Antibody Variants Against a DUF503 Domain-Containing Protein

The target is a bacterial DUF503 domain-containing protein: MAARVGLMTVELYIGGCRSLKEKRQVLHSLMTRLRNEFNLAIAEVDHHDKHQRACLAIACVGNRTEHVNRMLDIVLERLAVETRISLIESQIELL

The starting antibody Fv, with VH and VL each numbered sequentially: VH: EVTLKESGPALVKPTQTLTLTCTFSGFSLSTNGIGVGWIRQPPGKALEWLANIYYNDKKHYNPSLKNRLTISKDTSKNQVVLTMTNMDPVDTATYYCARLYLSIISVWGQGTMVTVSS VL: DIQMTQSPSSLSASVGDRVTITCLASEDMFGLLAWYQQKPGKAPKLLIYADSKLESGVPSRFSGSGSGTDYTLTISSLQPEDFATYYCQQKEEGVFTFGGGTKVEIK

Structure prediction before any mutation:
Amino acid sequence: MAARVGLMTVELYIGGCRSLKEKRQVLHSLMTRLRNEFNLAIAEVDHHDKHQRACLAIACVGNRTEHVNRMLDIVLERLAVETRISLIESQIELL
Amino acid sequence: EVTLKESGPALVKPTQTLTLTCTFSGFSLSTNGIGVGWIRQPPGKALEWLANIYYNDKKHYNPSLKNRLTISKDTSKNQVVLTMTNMDPVDTATYYCARLYLSIISVWGQGTMVTVSS
Amino acid sequence: DIQMTQSPSSLSASVGDRVTITCLASEDMFGLLAWYQQKPGKAPKLLIYADSKLESGVPSRFSGSGSGTDYTLTISSLQPEDFATYYCQQKEEGVFTFGGGTKVEIK
């Protein structure tokens, strides 16, 4: 079986956030928790200059498409219930 | 205020096809992550999930009933339709529609009782 | 597919009792488990989502906990309005699965 890679991009709204410093604290906490719990790579890839917006890229590898899709769906569900953020849009691409 | 209401026949004969309509208000089925699902409950028994349809037209079916179920939506009418073929007396149940946010069943309809008997 | 085993199937308790209901999954659910309350003749209501988050309006005597495959709903001091059937629920690959339910009855 060949290696499979999934890429999820998510657009986030950070409610009540008043500064880039506060945004970075919220995102750093979120991304650290996700990295600790899941075997994934995650980075902010857009909206670095906006204090209430972020775009995250999240990548997962596995040996089957179904596994990669399941893990990214789980991460999406965890993002949907996070305090302080709202999902604006998400997209999963299997590479 | 979010509401969902099930409509369809109260009595169906064995082998017939059941068609149920969920009419909802207070939310849009075009919003990211939002879906509508169907769940049934035979009298005195546990909840059993049937099918979901999401904002992006993704559909999922209970694997044990997959060949009998079809779900569709009409976003402009705020409606979701479930069709279940080859009804049998064991399918007698209360049928609920519900608003979904991803895996969360956030608001339930009042349910409609469907009896399958000759 | 993830199998869900809910226990006990029923219990009898008195007002003021601490009640614990368990939901066991055959695979890790990553904290993505919900609990529903259903009173006779009524539709279910969402009680807890994402393992431990209380839905708006749910009394604080309800709590959820767990991780991996083992999840618990606790009612710290049972009230008369809490006599109901409780269901756990999870999702895997778009497939929703409910536990078999736990009926909480007055002793």

All structures and outcomes here are computed predictions, and none has been confirmed by experiment.

Mutant 1. VL E92D+E93L alters neighbouring glutamates in CDR-L3. VL Glu92 forms a salt bridge with target Arg70, and VL Glu93 hydrogen-bonds to that arginine's backbone. Of the starting design and the mutant, the mutant is the better predicted binder, and it becomes the parent sequence. VL Asp92 keeps the salt bridge, while VL Leu93 lies against target Glu66, Asn69 and Arg70. VL Asp28 loses a backbone hydrogen bond to Arg70, and VL Phe30 leaves target Met71. Leucine's coverage of the helix may outweigh these losses, though neither substitution is tested alone.

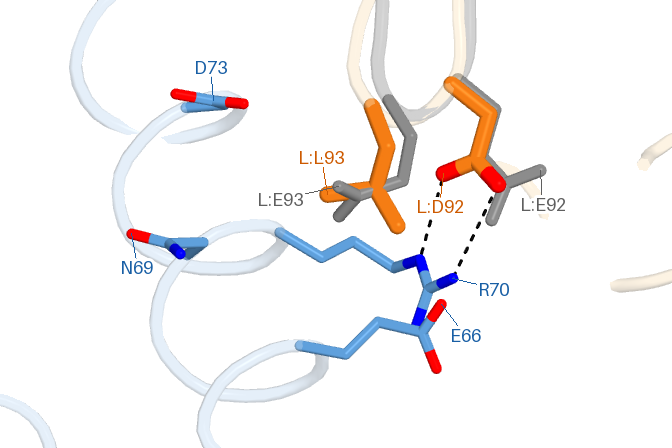
VL E92D+E93L beside target Glu66, Asn69, Arg70 and Asp73, with old side chains gray, new ones orange and target residues blue. Throughout, dashed lines are the polar contacts of just the one model drawn; the discussion ignores those that don't recur across predictions.

Mutant 2. VH L102H replaces a CDR-H3 leucine that rests on target Leu76 and Glu77. The mutant is a weaker predicted binder than the parent sequence and is set aside. VH His102 keeps these contacts and reaches target Ala80. Elsewhere, VL Phe30 regains target Met71 and VH Asn32 loses target Glu89. The polar imidazole probably suits this largely aliphatic patch less well than leucine does.

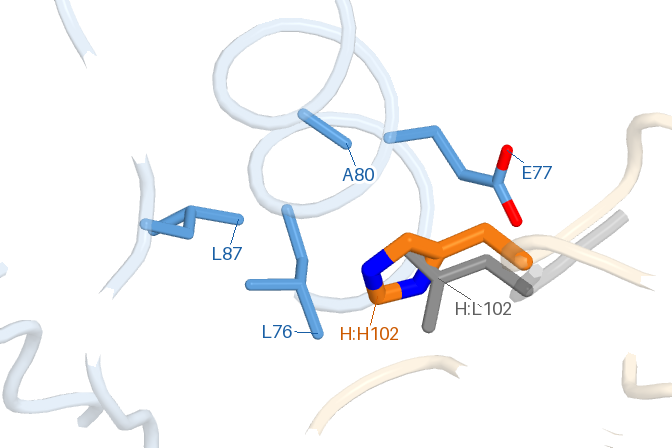
VH L102H with target Leu76, Glu77, Ala80 and Leu87.

Mutant 3. VH Y101F+S103K changes a tyrosine that touches target Ala80 and a serine that hydrogen-bonds to target Glu77 through both backbone and side chain. The prediction flags a large loss of affinity, and the parent sequence stands. The mutant cannot be placed reliably on the target, so its contacts are unknown. Although lysine complements glutamate in charge, it may be too long for a site that serine fits closely.

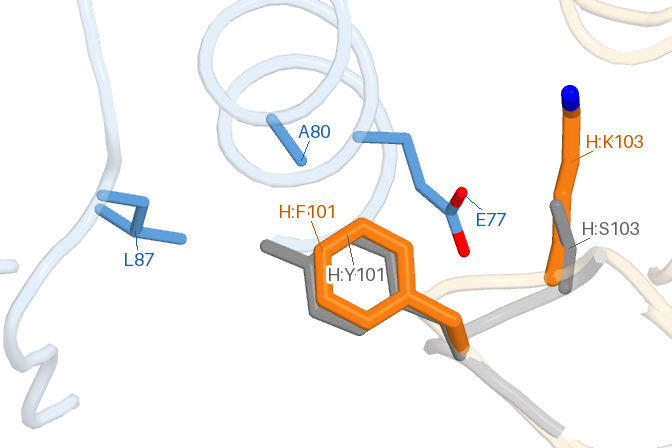
VH Y101F+S103K laid onto the parent pose, with target Glu77, Ala80 and Leu87.

Mutant 4. VH Y101F is combined with VL F30L+K91E. VH Tyr101 touches target Ala80, and VL Lys91 forms a salt bridge with target Glu77. VL Phe30 contacts target Ile74 and makes a backbone hydrogen bond to Arg78. Predicted binding moves sharply downward, and nothing is retained. No dependable complex emerges. A glutamate facing Glu77 would turn attraction into repulsion, a plausible cause that this combination does not isolate.

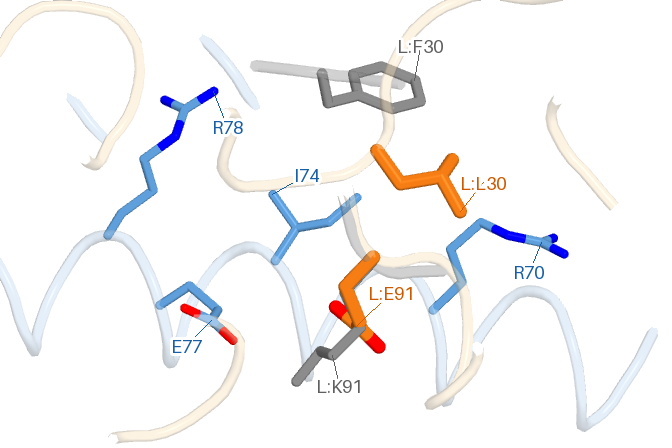
VL F30L+K91E laid onto the parent pose, with target Arg70, Ile74, Glu77 and Arg78.

Mutant 5. VL L32W+K91E+L93N alters residues lying along one target helix. VL Leu32 touches Ile74 and Glu77, VL Lys91 pairs with Glu77, and VL Leu93 covers Glu66, Asn69 and Arg70. The combination is very harmful to modelled binding and is dropped. The binding geometry is too uncertain to interpret. Charge reversal is again a suspect, but tryptophan could also crowd the helix, and asparagine offers less nonpolar surface than leucine.

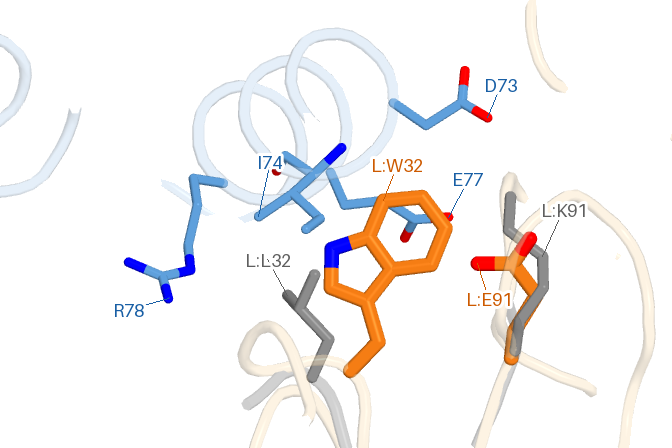
VL L32W+K91E laid onto the parent pose, with target Asp73, Ile74, Glu77 and Arg78.

Mutant 6. VL F30Y adds a hydroxyl to the residue whose ring meets target Ile74 and whose backbone bonds to Arg78. Neither the mutant nor the parent sequence is clearly the better predicted binder, so the parent is kept. Tyrosine reproduces the same interactions, suggesting that the hydroxyl is accommodated but adds little here.

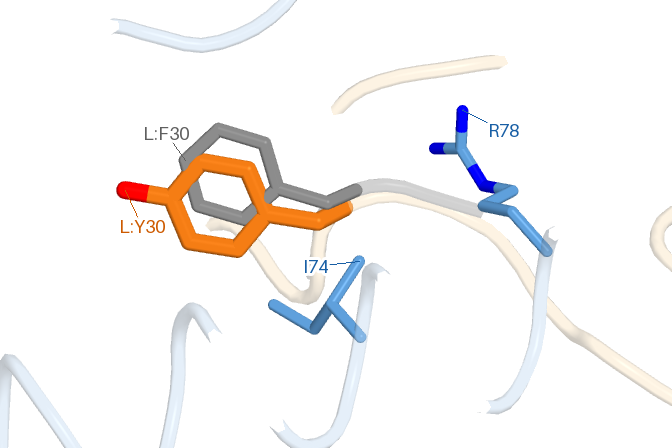
VL F30Y with target Ile74 and Arg78.

Mutant 7. VH L102H+S103T is combined with VL F30L. The old residues contact, respectively, target Leu76 and Glu77, Glu77 alone, and Ile74 and Arg78. This mutant is expected to bind far more weakly than the parent sequence and is discarded. Its placement on the target is uncertain. The drop exceeds that for VH L102H alone, so threonine's branching, the loss of the VL ring, or both probably add to the cost.

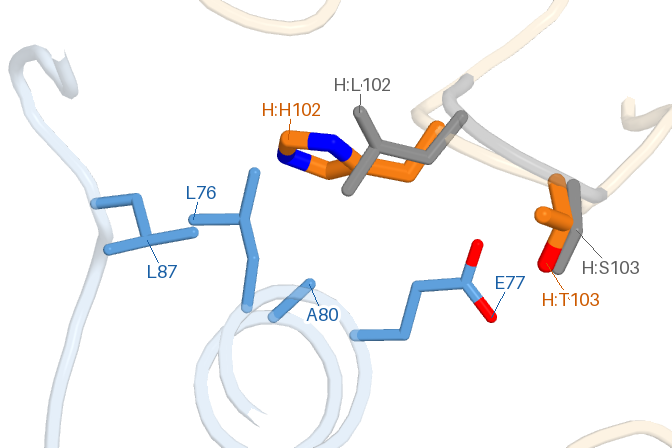
VH L102H+S103T with target Leu76, Glu77, Ala80 and Leu87.

Mutant 8. VH Y101G removes the side chain that covers target Ala80. The calculation flags a large affinity loss, and the tyrosine stays. No trustworthy arrangement of the complex results. Glycine presumably gives up the ring's packing and may also loosen CDR-H3, whose next residues engage target Glu77.

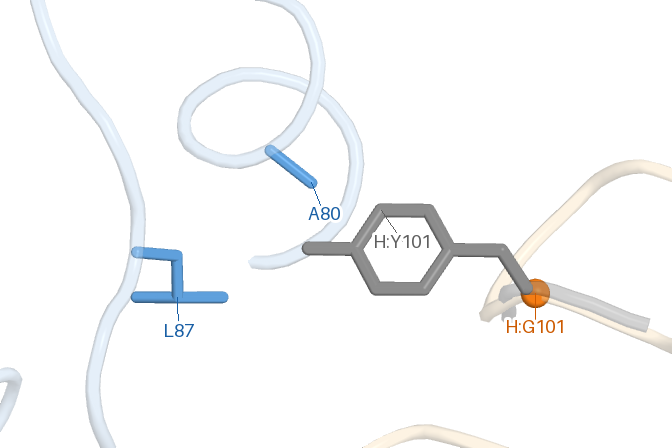
VH Y101G laid onto the parent pose, with target Ala80 and Leu87.

Mutant 9. VL M29I+F30Y+Y49F spans CDR-L1 and the framework. VL Met29 has no persistent target contact, VL Phe30 engages target Ile74 and Arg78, and VL Tyr49 touches target Val81. Predicted binding moves upward, and all three substitutions enter the parent sequence. VL Tyr30 reaches target Phe38 and Met71 as well as Ile74, but lacks the backbone bond to Arg78. VL Ile29 makes no lasting contact, and VL Phe49 stays on Val81. VL Asp28 recovers its bond to Arg70, and VL Leu32 gains Arg78. Since VL F30Y alone makes little difference, the gain probably needs a companion substitution, perhaps isoleucine reshaping the loop.

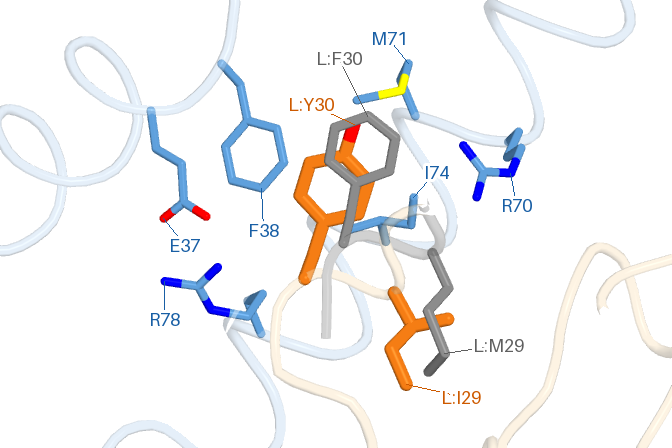
VL M29I+F30Y with target residues including Phe38, Met71, Ile74 and Arg78.

Mutant 10. VH L102D and VL Y30R replace the leucine on target Leu76 and Glu77 and the tyrosine on target Phe38, Met71 and Ile74. The pair is very harmful to predicted binding and is not kept. The modelled complex is too doubtful to assign contacts. Both substitutions would bring charge onto largely nonpolar surfaces, and the aspartate may also repel Glu77.

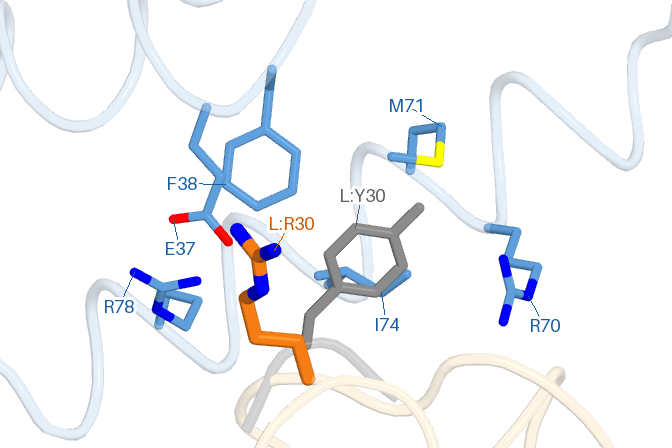
VL Y30R laid onto the parent pose, with target residues including Phe38, Met71 and Ile74.

Mutant 11. VH G33F places a ring at a CDR-H1 position with no persistent target contact. Of the two sequences, the mutant is predicted to bind better, and it becomes the parent. VH Phe33 lies along target Leu87, Ile88, Glu89 and Ser90. VH Asn32 exchanges its packing against Ile88 and Glu89 for a hydrogen bond to the Ile88 backbone, while VL Asp28 loses its bond to Arg70. The ring probably helps by covering a stretch of strand that glycine leaves open.

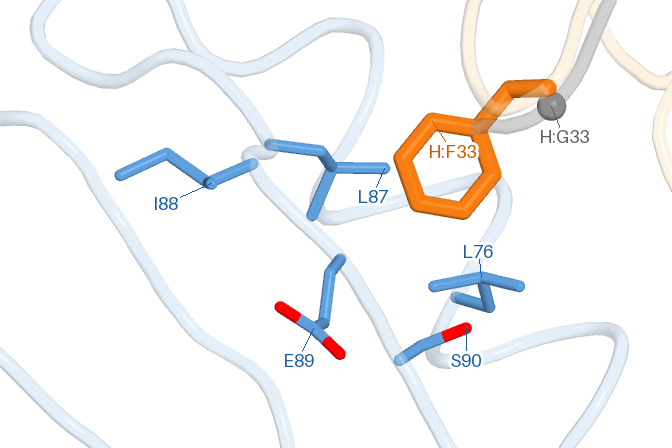
VH G33F with target Leu76 and Leu87 to Ser90.

Mutant 12. VH F33L is combined with VL Y30G+D51N. VH Phe33 covers the target strand, and VL Asp51 has no regular contact. VL Tyr30 meets target Phe38, Met71 and Ile74, and in this parent its backbone again bonds to Arg78. The mutant is a far weaker predicted binder and is set aside. VH Leu33 reaches only Leu87, VL Gly30 keeps only the backbone bond, and VL Asn51 remains unengaged. VL Leu32 loses Arg78 and VL Ala50 loses Val81, although VH Tyr101 gains a bond to the Ala80 backbone. Reduced packing at both aromatic sites is the likely cause.

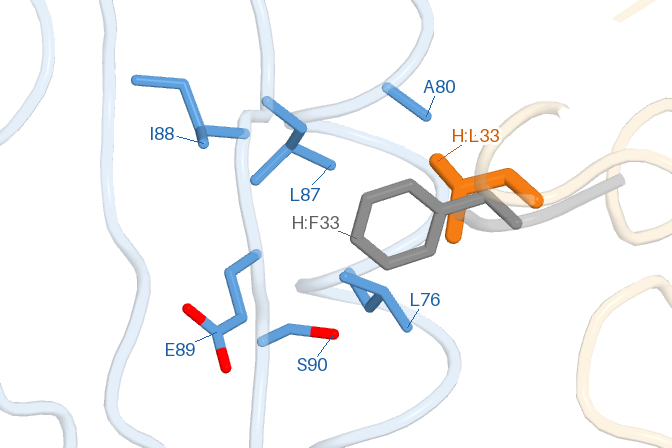
VH F33L with target Leu76, Ala80 and Leu87 to Ser90.

Mutant 13. VH F33G and VL Y30S replace the same rings, on the target strand and the Phe38 patch respectively. A large affinity loss is forecast, so the parent sequence stands. VH Gly33 loses touch with the strand, and VL Ser30 retains only the backbone bond to target Arg78. VH Asn32 trades its Ile88 bond for contact with Glu89. The fall appears greater than the earlier gain from VH G33F, suggesting that the VL ring matters too.

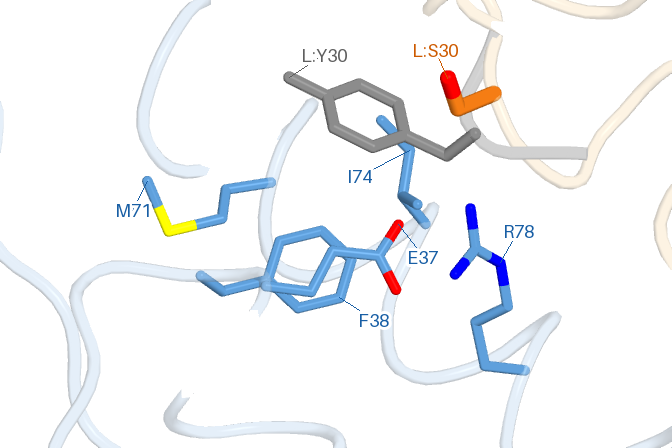
VL Y30S with target Glu37, Phe38, Met71, Ile74 and Arg78.

Mutant 14. VH Y101F, now alone, removes the hydroxyl from the ring on target Ala80. Predicted binding shows no clear movement either way, and tyrosine is retained. VH Phe101 still covers Ala80, and VH Phe33 additionally touches target Leu76. The ring thus seems sufficient, which points to the accompanying substitutions in mutants 3 and 4, although those have a different parent.

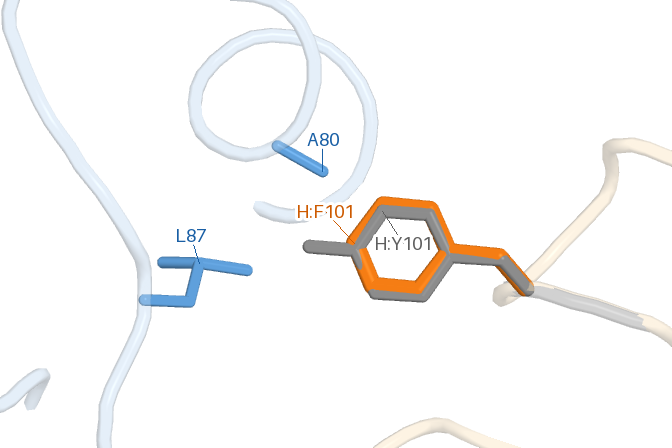
VH Y101F with target Ala80 and Leu87.

Mutant 15. VH F33L+N56K is combined with VL L32F. VH Phe33 spans target Leu87 to Ser90, VH Asn56 has no lasting contact, and VL Leu32 touches target Ile74, Glu77 and Arg78. The combination is harmful to computed binding and is not adopted. VH Leu33 keeps only Leu87, VH Lys56 stays unengaged, VL Phe32 loses Ile74, and VL Tyr30 loses Phe38. VH Asn32 shifts its hydrogen bonding from Ile88 to Glu89 and Ser90. Poorer packing by either chain could explain the decline.

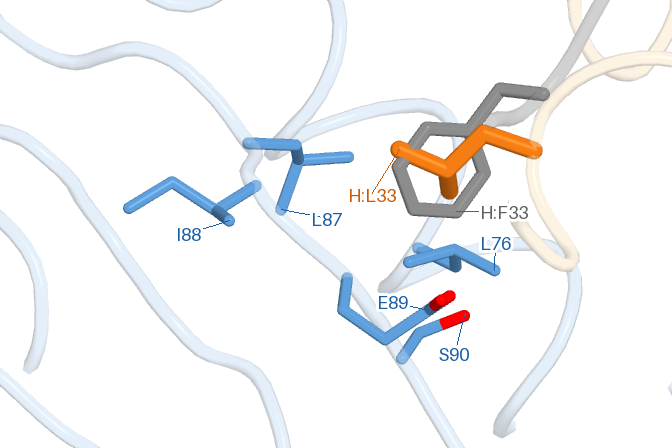
VH F33L with target Leu76 and Leu87 to Ser90.

The best design is mutant 11, which carries VH G33F and VL M29I+F30Y+Y49F+E92D+E93L and is predicted to bind far better than the start. Its sequence is: VH: EVTLKESGPALVKPTQTLTLTCTFSGFSLSTNFIGVGWIRQPPGKALEWLANIYYNDKKHYNPSLKNRLTISKDTSKNQVVLTMTNMDPVDTATYYCARLYLSIISVWGQGTMVTVSS VL: DIQMTQSPSSLSASVGDRVTITCLASEDIYGLLAWYQQKPGKAPKLLIFADSKLESGVPSRFSGSGSGTDYTLTISSLQPEDFATYYCQQKDLGVFTFGGGTKVEIK

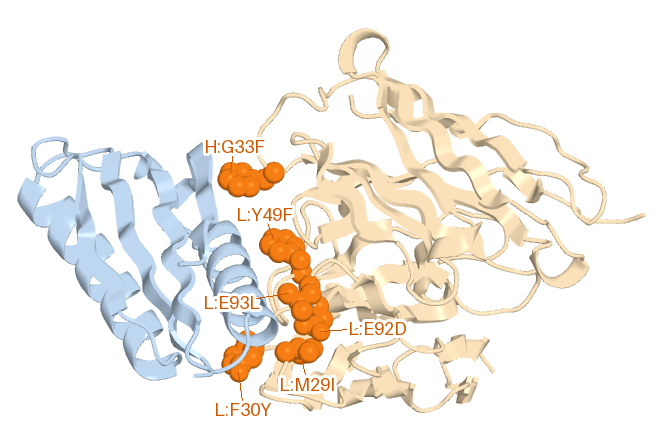
The final complex, with the target pale blue, the binder pale orange and side chains that differ from the start as orange spheres.

The predictions favor a polar centre surrounded by nonpolar packing. Target Glu77 is met by a positive charge at VL 91 and a small hydrogen-bonding serine at VH 103, while an acidic residue at VL 92 pairs with target Arg70. Aromatic rings are favored at VH 33 against the Leu87 to Ser90 strand, at VH 101 over Ala80, and at VL 30 against Phe38, Met71 and Ile74. At the latter two positions, phenylalanine and tyrosine serve about equally. Leucines at VH 102, VL 32 and VL 93 cover the helix, and a ring at VL 49 meets target Val81.

The predictions disfavor glycine at VH 101 and histidine at VH 102. On the less direct evidence of combined substitutions, they also argue against acidic residues near target Glu77, larger side chains at VH 103 or VL 32, and giving up the rings at VH 33 and VL 30.